Mutational analysis of a nanobody against a putative Flavobacteriaceae endonuclease

Target, a putative endonuclease from Flavobacteriaceae: MFFVYILFSKKLNRYYIGFTSNLSQRLDFHHNDTQSRKFTYKAEDWILHFTLECKSKEQAMAIEKHIKAMKSKTYIQNLVKYPEIKHKLLSKYNV

Starting nanobody (VHH), numbered sequentially along the chain: EVQLVESGGGLVQAGGSLRLSCVASGITLSTHALAWYRQPPGNERDWVATIYRSYIDYADSVKGRFTVSRDNAKNTLYLQMNSLEPEDTATYYCWDTLSSIWGQGTLVTVSS

Computed backbone of the complex, before any changes:
């Protein structure tokens, strides 16, 4: 079981996109006050904005890459607002 | 079909307490990442808290006053709100991040 997930920091006004096989563990990593956090170290206010359950690691990687390539905060906001986008992504990247 | 139904809102004086409930059907809450959001009158929807398995996090503005919890047997998400302030006045929504389903909301009004 793999997930694409997106975090948002209001303080930084920024999104972080990742994928994982263990969402609970990955969320604990991003919110622990540890020196080992690599991408989310700059803020303490990261919240879970979006999740998408994927059937494979390959599907999760493809969707993560797609979302990063859009380089669009509006697109990321729409992922939550319009659930049909999730279904289109799962269908498009059905690998 | 997934449904989320919030309840427990109402009018309360500053310093008071309320407990909100969000009953889910069509999903097993214990395996989903769930959140509380609130929308103050005339404002955007703000994040309040998230729970996923053992992971729990709160907005800074509610830390120490609000507690999120879950009853898996009742498939229900709770938000215990203590030491309420007028700034907590809002419509409160539960949200399932995995299915992207919102509840209908429950209005909390805190009077001074």
């Amino acid at each position: 079981m793999f997930f694409v997930y997106i975090l948002f920091s209001k303080k930084l006004n920024r999104y972080y996109i990742g994928f994982t096989s263990n969402l609970s563990q990955r969320l604990d990593f991003h919110h622990n006050d540890t020196q080992s956090r690599k991408f989310t170290y700059k803020a303490e206010d990261w919240i879970l904005h979006f999740t998408l359950e994927c059937k494979s690691k390959e599907q999760a990687m493809a969707i993560e890459k797609h979302i990063k390539a859009m380089k669009s905060k509006t697109y990321i906001q729409n992922l939550v607002k319009y659930p049909e986008i999730k279904h289109k992504l799962l269908s498009k990247y059905n690998v | 079909e997934v449904q989320l139904v919030e309840s427990g809102g109402g009018l309360v004086q500053a310093g008071g307490s309320l407990r909100l409930s969000c009953v889910a059907s069509g999903i097993t809450l214990s395996t989903h990442a769930l959140a509380w959001y609130r929308q103050p009158p005339g404002n955007e929807r703000d994040w309040v808290a998230t729970i996923y398995r053992s992971y729990i996090d709160y907005a800074d503005s509610v830390k120490g006053r609000f507690t999120v919890s879950r009853d898996n047997a009742k498939n229900t998400l709770y938000l215990q709100m203590n030491s309420l302030e007028p700034e907590d006045t809002a419509t409160y929504y539960c949200w399932d991040t995995l299915s992207s389903i919102w509840g209908q909301g429950t209005l909390v009004t805190v009077s001074s």

All structures and changes in binding were predicted by a computational model, not measured.

Step 1. The CDR2 mutation D57M gave a nanobody predicted to bind more tightly. The starting design could not be placed reliably on the target, whereas M57 lay against target H31, D45, W46 and I47. Removing a negative charge near D45 and these hydrophobic residues may have helped. This variant became the parent sequence.

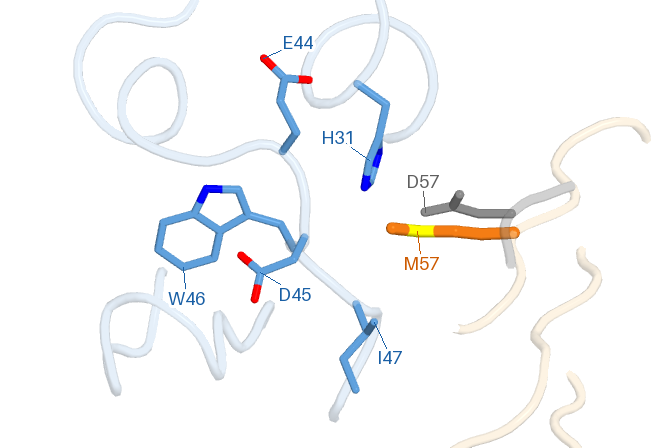
D57M beside target H31, E44, D45, W46 and I47, with the old side chain gray, the new one orange and target residues blue. These views use one predicted model apiece and draw its polar contacts as dashes; the text goes by what most predictions agree on, which may be fewer bonds.

Step 2. With Y55V in CDR2 and L98V and S100Y in CDR3, the nanobody was predicted to bind far more weakly. Y55 had hydrogen-bonded to target H31, L98 had rested on target F3, T51, L52 and E53, and S100 had hydrogen-bonded to target K86. No reliable complex emerged, and the loss could not be assigned to any one mutation. The parent sequence was kept.

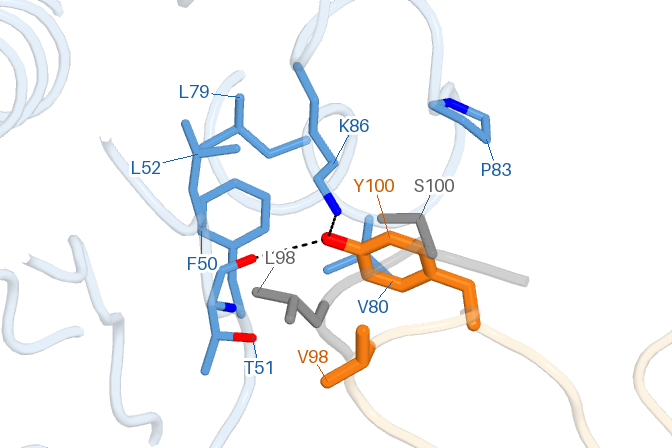
S100Y and L98V with target F50, T51, L52, V80, P83 and K86.

Step 3. Combining Y52Q in CDR2 with T97Q and L98R in CDR3 made predicted binding much weaker. Y52 had contacted target L23 and S24, T97 had hydrogen-bonded to target T51 and K86, and L98 had met target F3. Polar or charged replacements may have suited these partly hydrophobic sites poorly, but the variant had no dependable binding mode to inspect and was dropped.

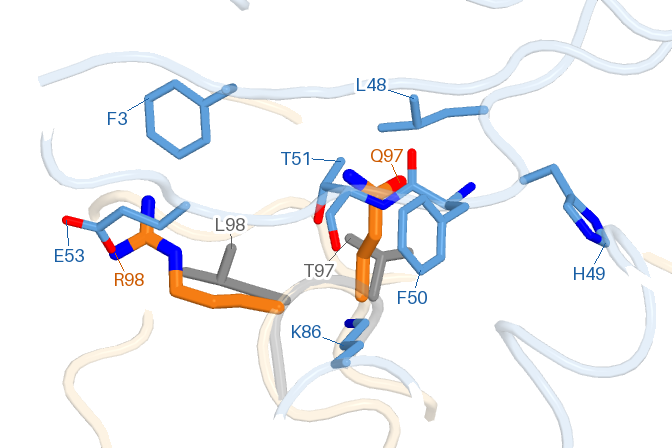
T97Q and L98R, laid onto the earlier design's pose, near target F3, L48, H49, T51, E53 and K86.

Step 4. The T97Y variant was predicted to bind far more tightly. Threonine's hydrogen bonds to target T51 were lost, but tyrosine lay against target L48 and H49 and hydrogen-bonded to the L48 backbone, while the backbone bond to target K86 persisted. The ring probably covered more of this strand and carried its hydroxyl to a new partner. T97Y joined D57M in the parent sequence.

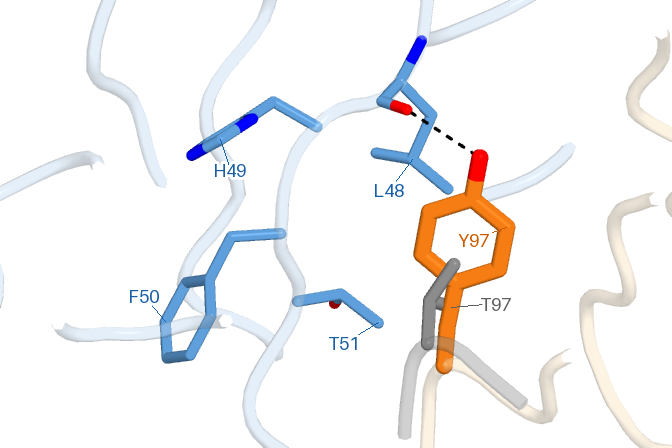
T97Y beside target L48, H49, F50 and T51.

Step 5. Y97L produced much weaker predicted binding and was discarded. Leucine still touched target L48 but lost the bond to its backbone and the contact with H49. Elsewhere, binder M57 gained target W46 and binder L98 lost target F3. Hydrophobicity alone apparently could not replace tyrosine's ring and hydroxyl.

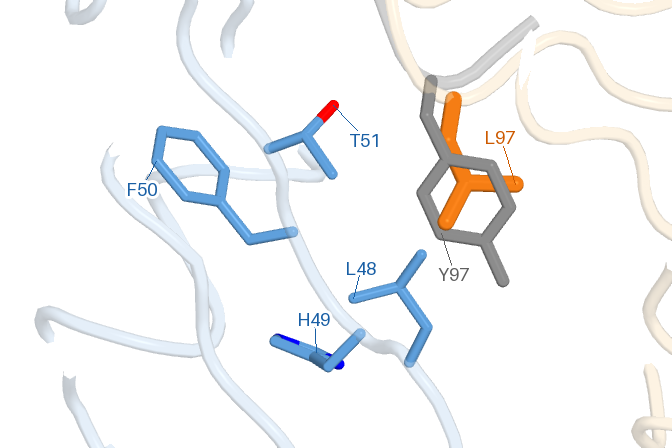
Y97L with target L48, H49, F50 and T51.

Step 6. With L98Y, the nanobody was predicted to bind more weakly. Tyrosine preserved leucine's interactions with target F3 and K86 and added T51. In CDR2, however, R53 lost contact with target S24, and S54 lost its hydrogen bond to target D28, suggesting that the larger ring shifted the binder. L98 was retained.

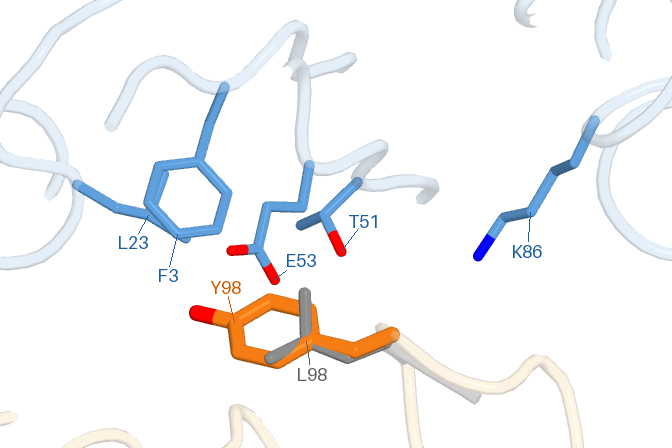
L98Y among target F3, L23, T51, E53 and K86.

Step 7. Y55A was predicted to weaken binding. Tyrosine had rested against L27 and H31 on a target helix, whereas alanine only grazed S24, L27 and D28. A methyl group was probably too small to cover this surface, and the parent sequence stood.

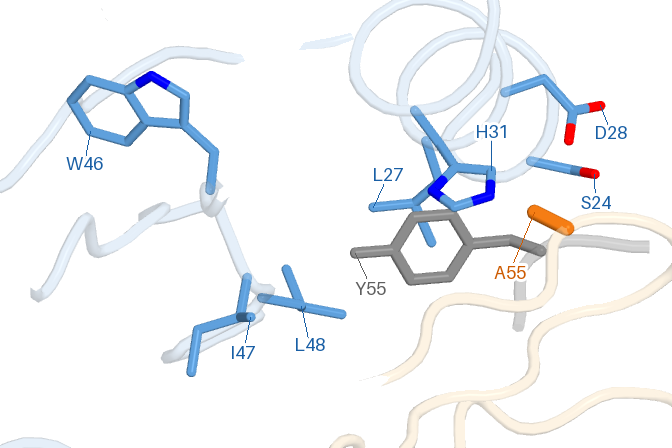
Y55A facing target S24, L27, D28 and H31.

Step 8. The variant carrying Y52V, Y55F and Y97N was predicted to bind about as tightly as the parent sequence. V52 kept contact with target L23, S24 and L27, and F55 added target S24 and D28 to L27 and H31. N97 exchanged tyrosine's interactions with target L48 for contacts with F50 and T51 and hydrogen bonds to the H49 and T51 backbones and the T51 side chain. Binder S54 lost its bond to target D28. Gains and losses may have cancelled, and the variant was not adopted.

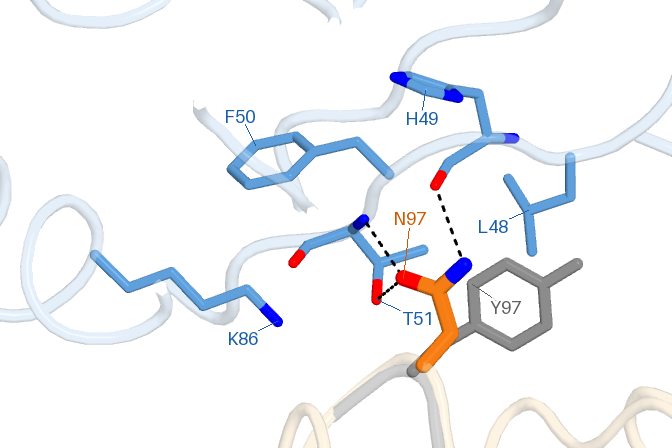
Y97N with target L48, H49, F50, T51 and K86.

Step 9. After Y97S, the nanobody was predicted to bind far more weakly. Serine hydrogen-bonded to target T51, much as the original threonine had, but gave up tyrosine's interactions with target L48 and H49. A short hydroxyl side chain seemed unable to reach that part of the strand, and Y97 stayed.

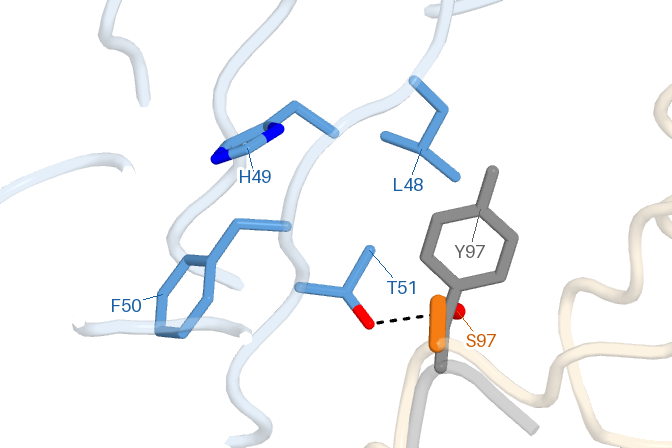
Y97S near target L48, H49, F50 and T51.

Step 10. Y52T weakened predicted binding greatly and was not kept. A hydrogen bond to target S24 replaced the ring's contacts with L23, S24 and L27. Binder Y55 gained target D28, but binder R53 and S54 lost their interactions with target S24 and D28. The new bond apparently did not repay the lost coverage of the helix.

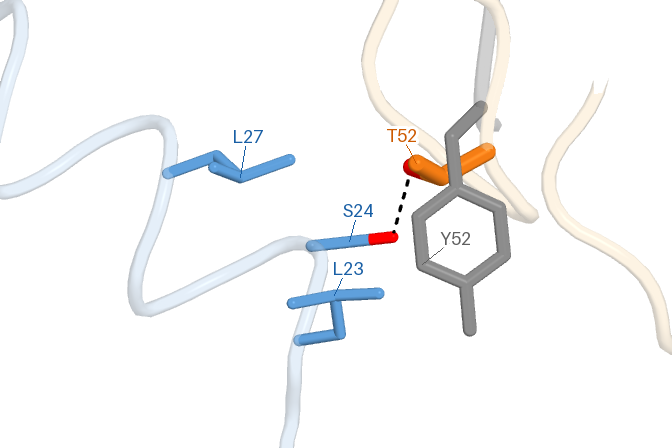
Y52T beside target L23, S24 and L27.

Step 11. The Y52H variant was predicted to bind more weakly. Like tyrosine, histidine touched target L23, S24 and L27, so the contacts did not explain the difference. Its smaller, more polar ring may have matched the leucines less well. The parent sequence was unchanged.

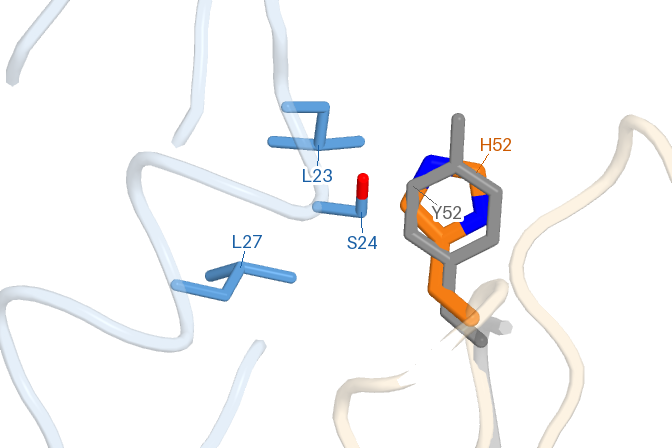
Y52H with target L23, S24 and L27.

Step 12. S100W led to far weaker predicted binding. Serine had contacted target P83 and hydrogen-bonded to K86. Tryptophan also reached target F50, L79 and Y82, but that bond vanished, as did the backbone bond between binder L98 and K86. New interactions of binder M57 with target W46 and binder Y97 with target T51 did not compensate. The bulky indole may have displaced CDR3, and the mutation was dropped.

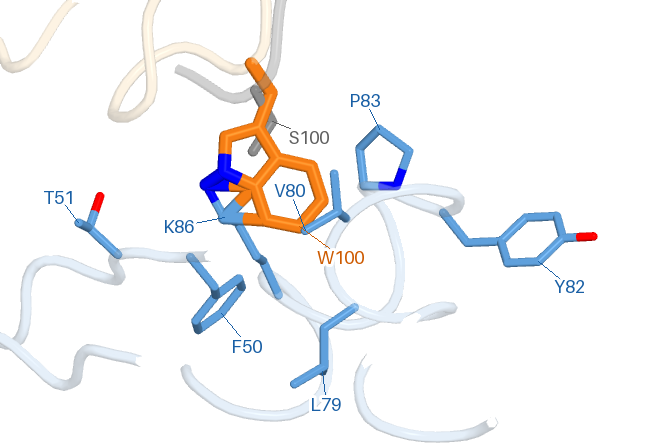
S100W among target F50, L79, V80, Y82, P83 and K86.

Step 13. Together, Y55I, M57V and Y97H gave a variant predicted to bind much more weakly. On the target, Y55 had contacted L27 and H31, M57 had met H31 and I47, and Y97 had engaged L48 and H49. With all three changed, no trustworthy placement remained to show which mattered most. None was carried forward.

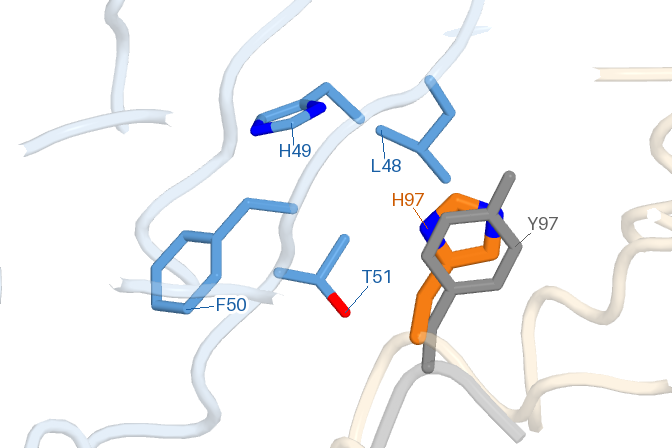
Y97H near target L48, H49, F50 and T51.

Step 14. With M57N, L98A and S100L, the nanobody was predicted to bind more tightly. N57 gave up methionine's contact with target I47 but hydrogen-bonded to H31 and the W46 backbone. A98 lost target F3 while keeping the backbone bond to K86. L100 lacked serine's hydrogen bond but touched target V80 as well as P83 and K86, and binder Y55 gained target D28. Both polar pairing at 57 and hydrophobic contact at 100 may have contributed, though neither was isolated. All three mutations entered the parent sequence.

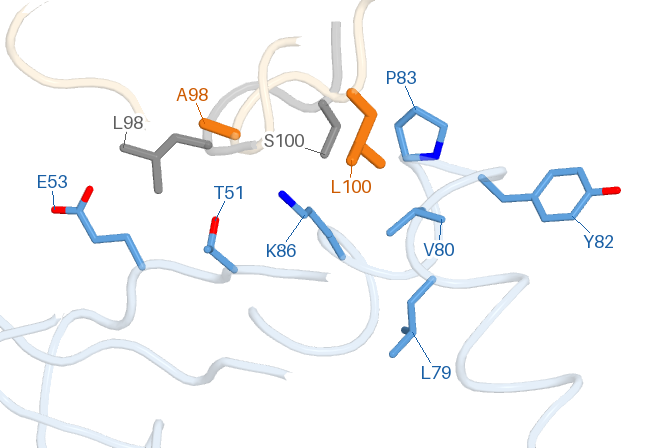
S100L and L98A with target T51, E53, V80, P83 and K86.

Step 15. N57E was predicted to make binding far weaker. Glutamate still touched target H31 but lost the hydrogen bonds to H31 and the W46 backbone, and binder Y97 lost a contact it had by then made with target T51. Unlike an amide, a carboxylate cannot donate hydrogen bonds, and its charge may have been unwelcome here, as with the starting aspartate. N57 was retained.

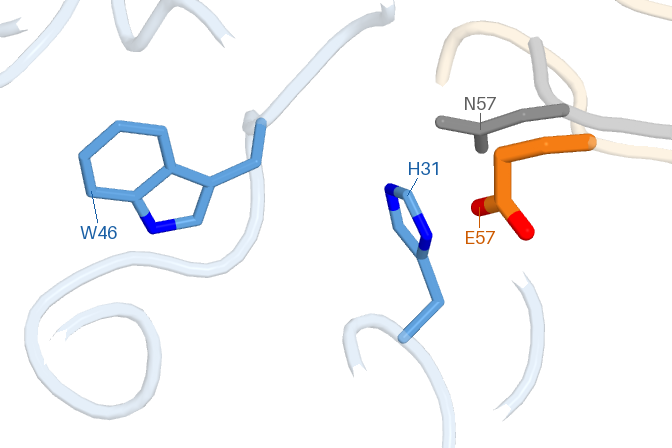
N57E beside target H31 and W46.

Step 16. The Y97G variant was predicted to bind much more weakly and was set aside. Glycine removed the side chain that had spanned target L48, H49 and T51 and bonded to the L48 backbone, and the complex could no longer be modelled reliably. Added flexibility in CDR3 may have compounded the loss.

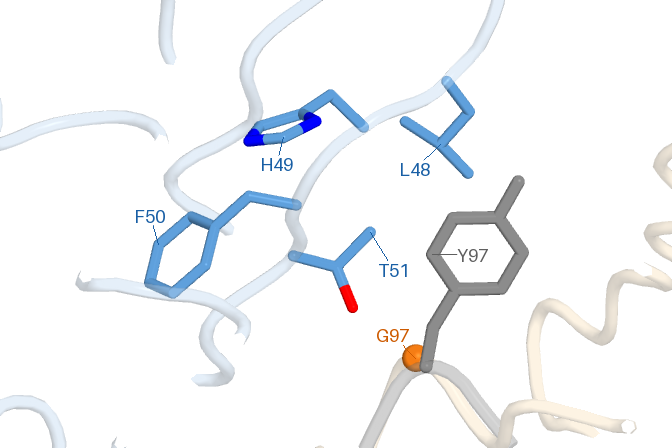
Y97G with target L48, H49, F50 and T51.

Step 17. Introducing Y52F, Y55T and A98Y weakened predicted binding. F52 kept target L23 and S24, adding F3 and a backbone bond to S24. T55 bonded to the target S24 backbone but lost L27 and H31, while Y98 merely preserved alanine's backbone bond to target K86. Binder R53 and Y97 lost contact with target S24 and T51, respectively, and binder N57 lost its bond to target W46. These losses may have outweighed the gains, and the parent sequence was kept.

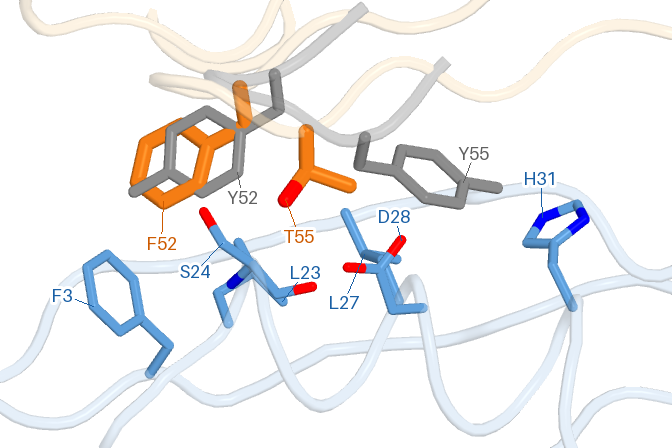
Y52F and Y55T among target F3, L23, S24, L27, D28 and H31.

The best design came from step 14 and differed from the start by D57N, T97Y, L98A and S100L. It was predicted to bind far more tightly than the starting nanobody, with moderate confidence in the modelled interface.

Final sequence: EVQLVESGGGLVQAGGSLRLSCVASGITLSTHALAWYRQPPGNERDWVATIYRSYINYADSVKGRFTVSRDNAKNTLYLQMNSLEPEDTATYYCWDYASLIWGQGTLVTVSS

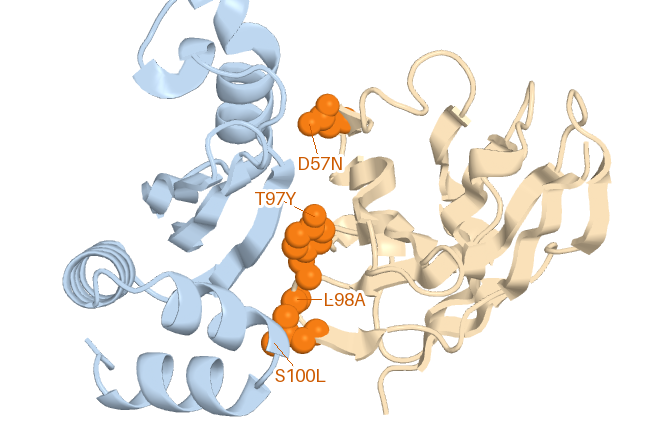
The whole final complex, with the target pale blue, the binder pale orange and side chains that differ from the start as orange spheres.

Overall, the predictions favored a binder that engaged the target strand from I47 to T51 and the helices on either side. The clearest preference was for tyrosine at binder position 97, covering target L48 and H49 and bonding to the strand's backbone. Threonine, serine, leucine and glycine were far poorer, while asparagine, which also bonded to that backbone, was tolerated in one combination. On the helix spanning target L23 to H31, binder positions 52 and 55 did best with substantial nonpolar surface, supplied by tyrosines or, in that same combination, valine and phenylalanine.

Binder position 57 favored an uncharged side chain, with asparagine bonding to target H31 and W46 in the best design. There, alanine sufficed at 98 for the backbone bond to target K86, and leucine at 100 covered target V80 and P83. Binder W47, R53 and W95 added contacts with target I47, S24 and V80, respectively. The predictions argued against acidic residues at 57, smaller polar residues at 52, truncation at 55 or 97, and large aromatic rings at 98 or 100, even when those rings touched more of the target.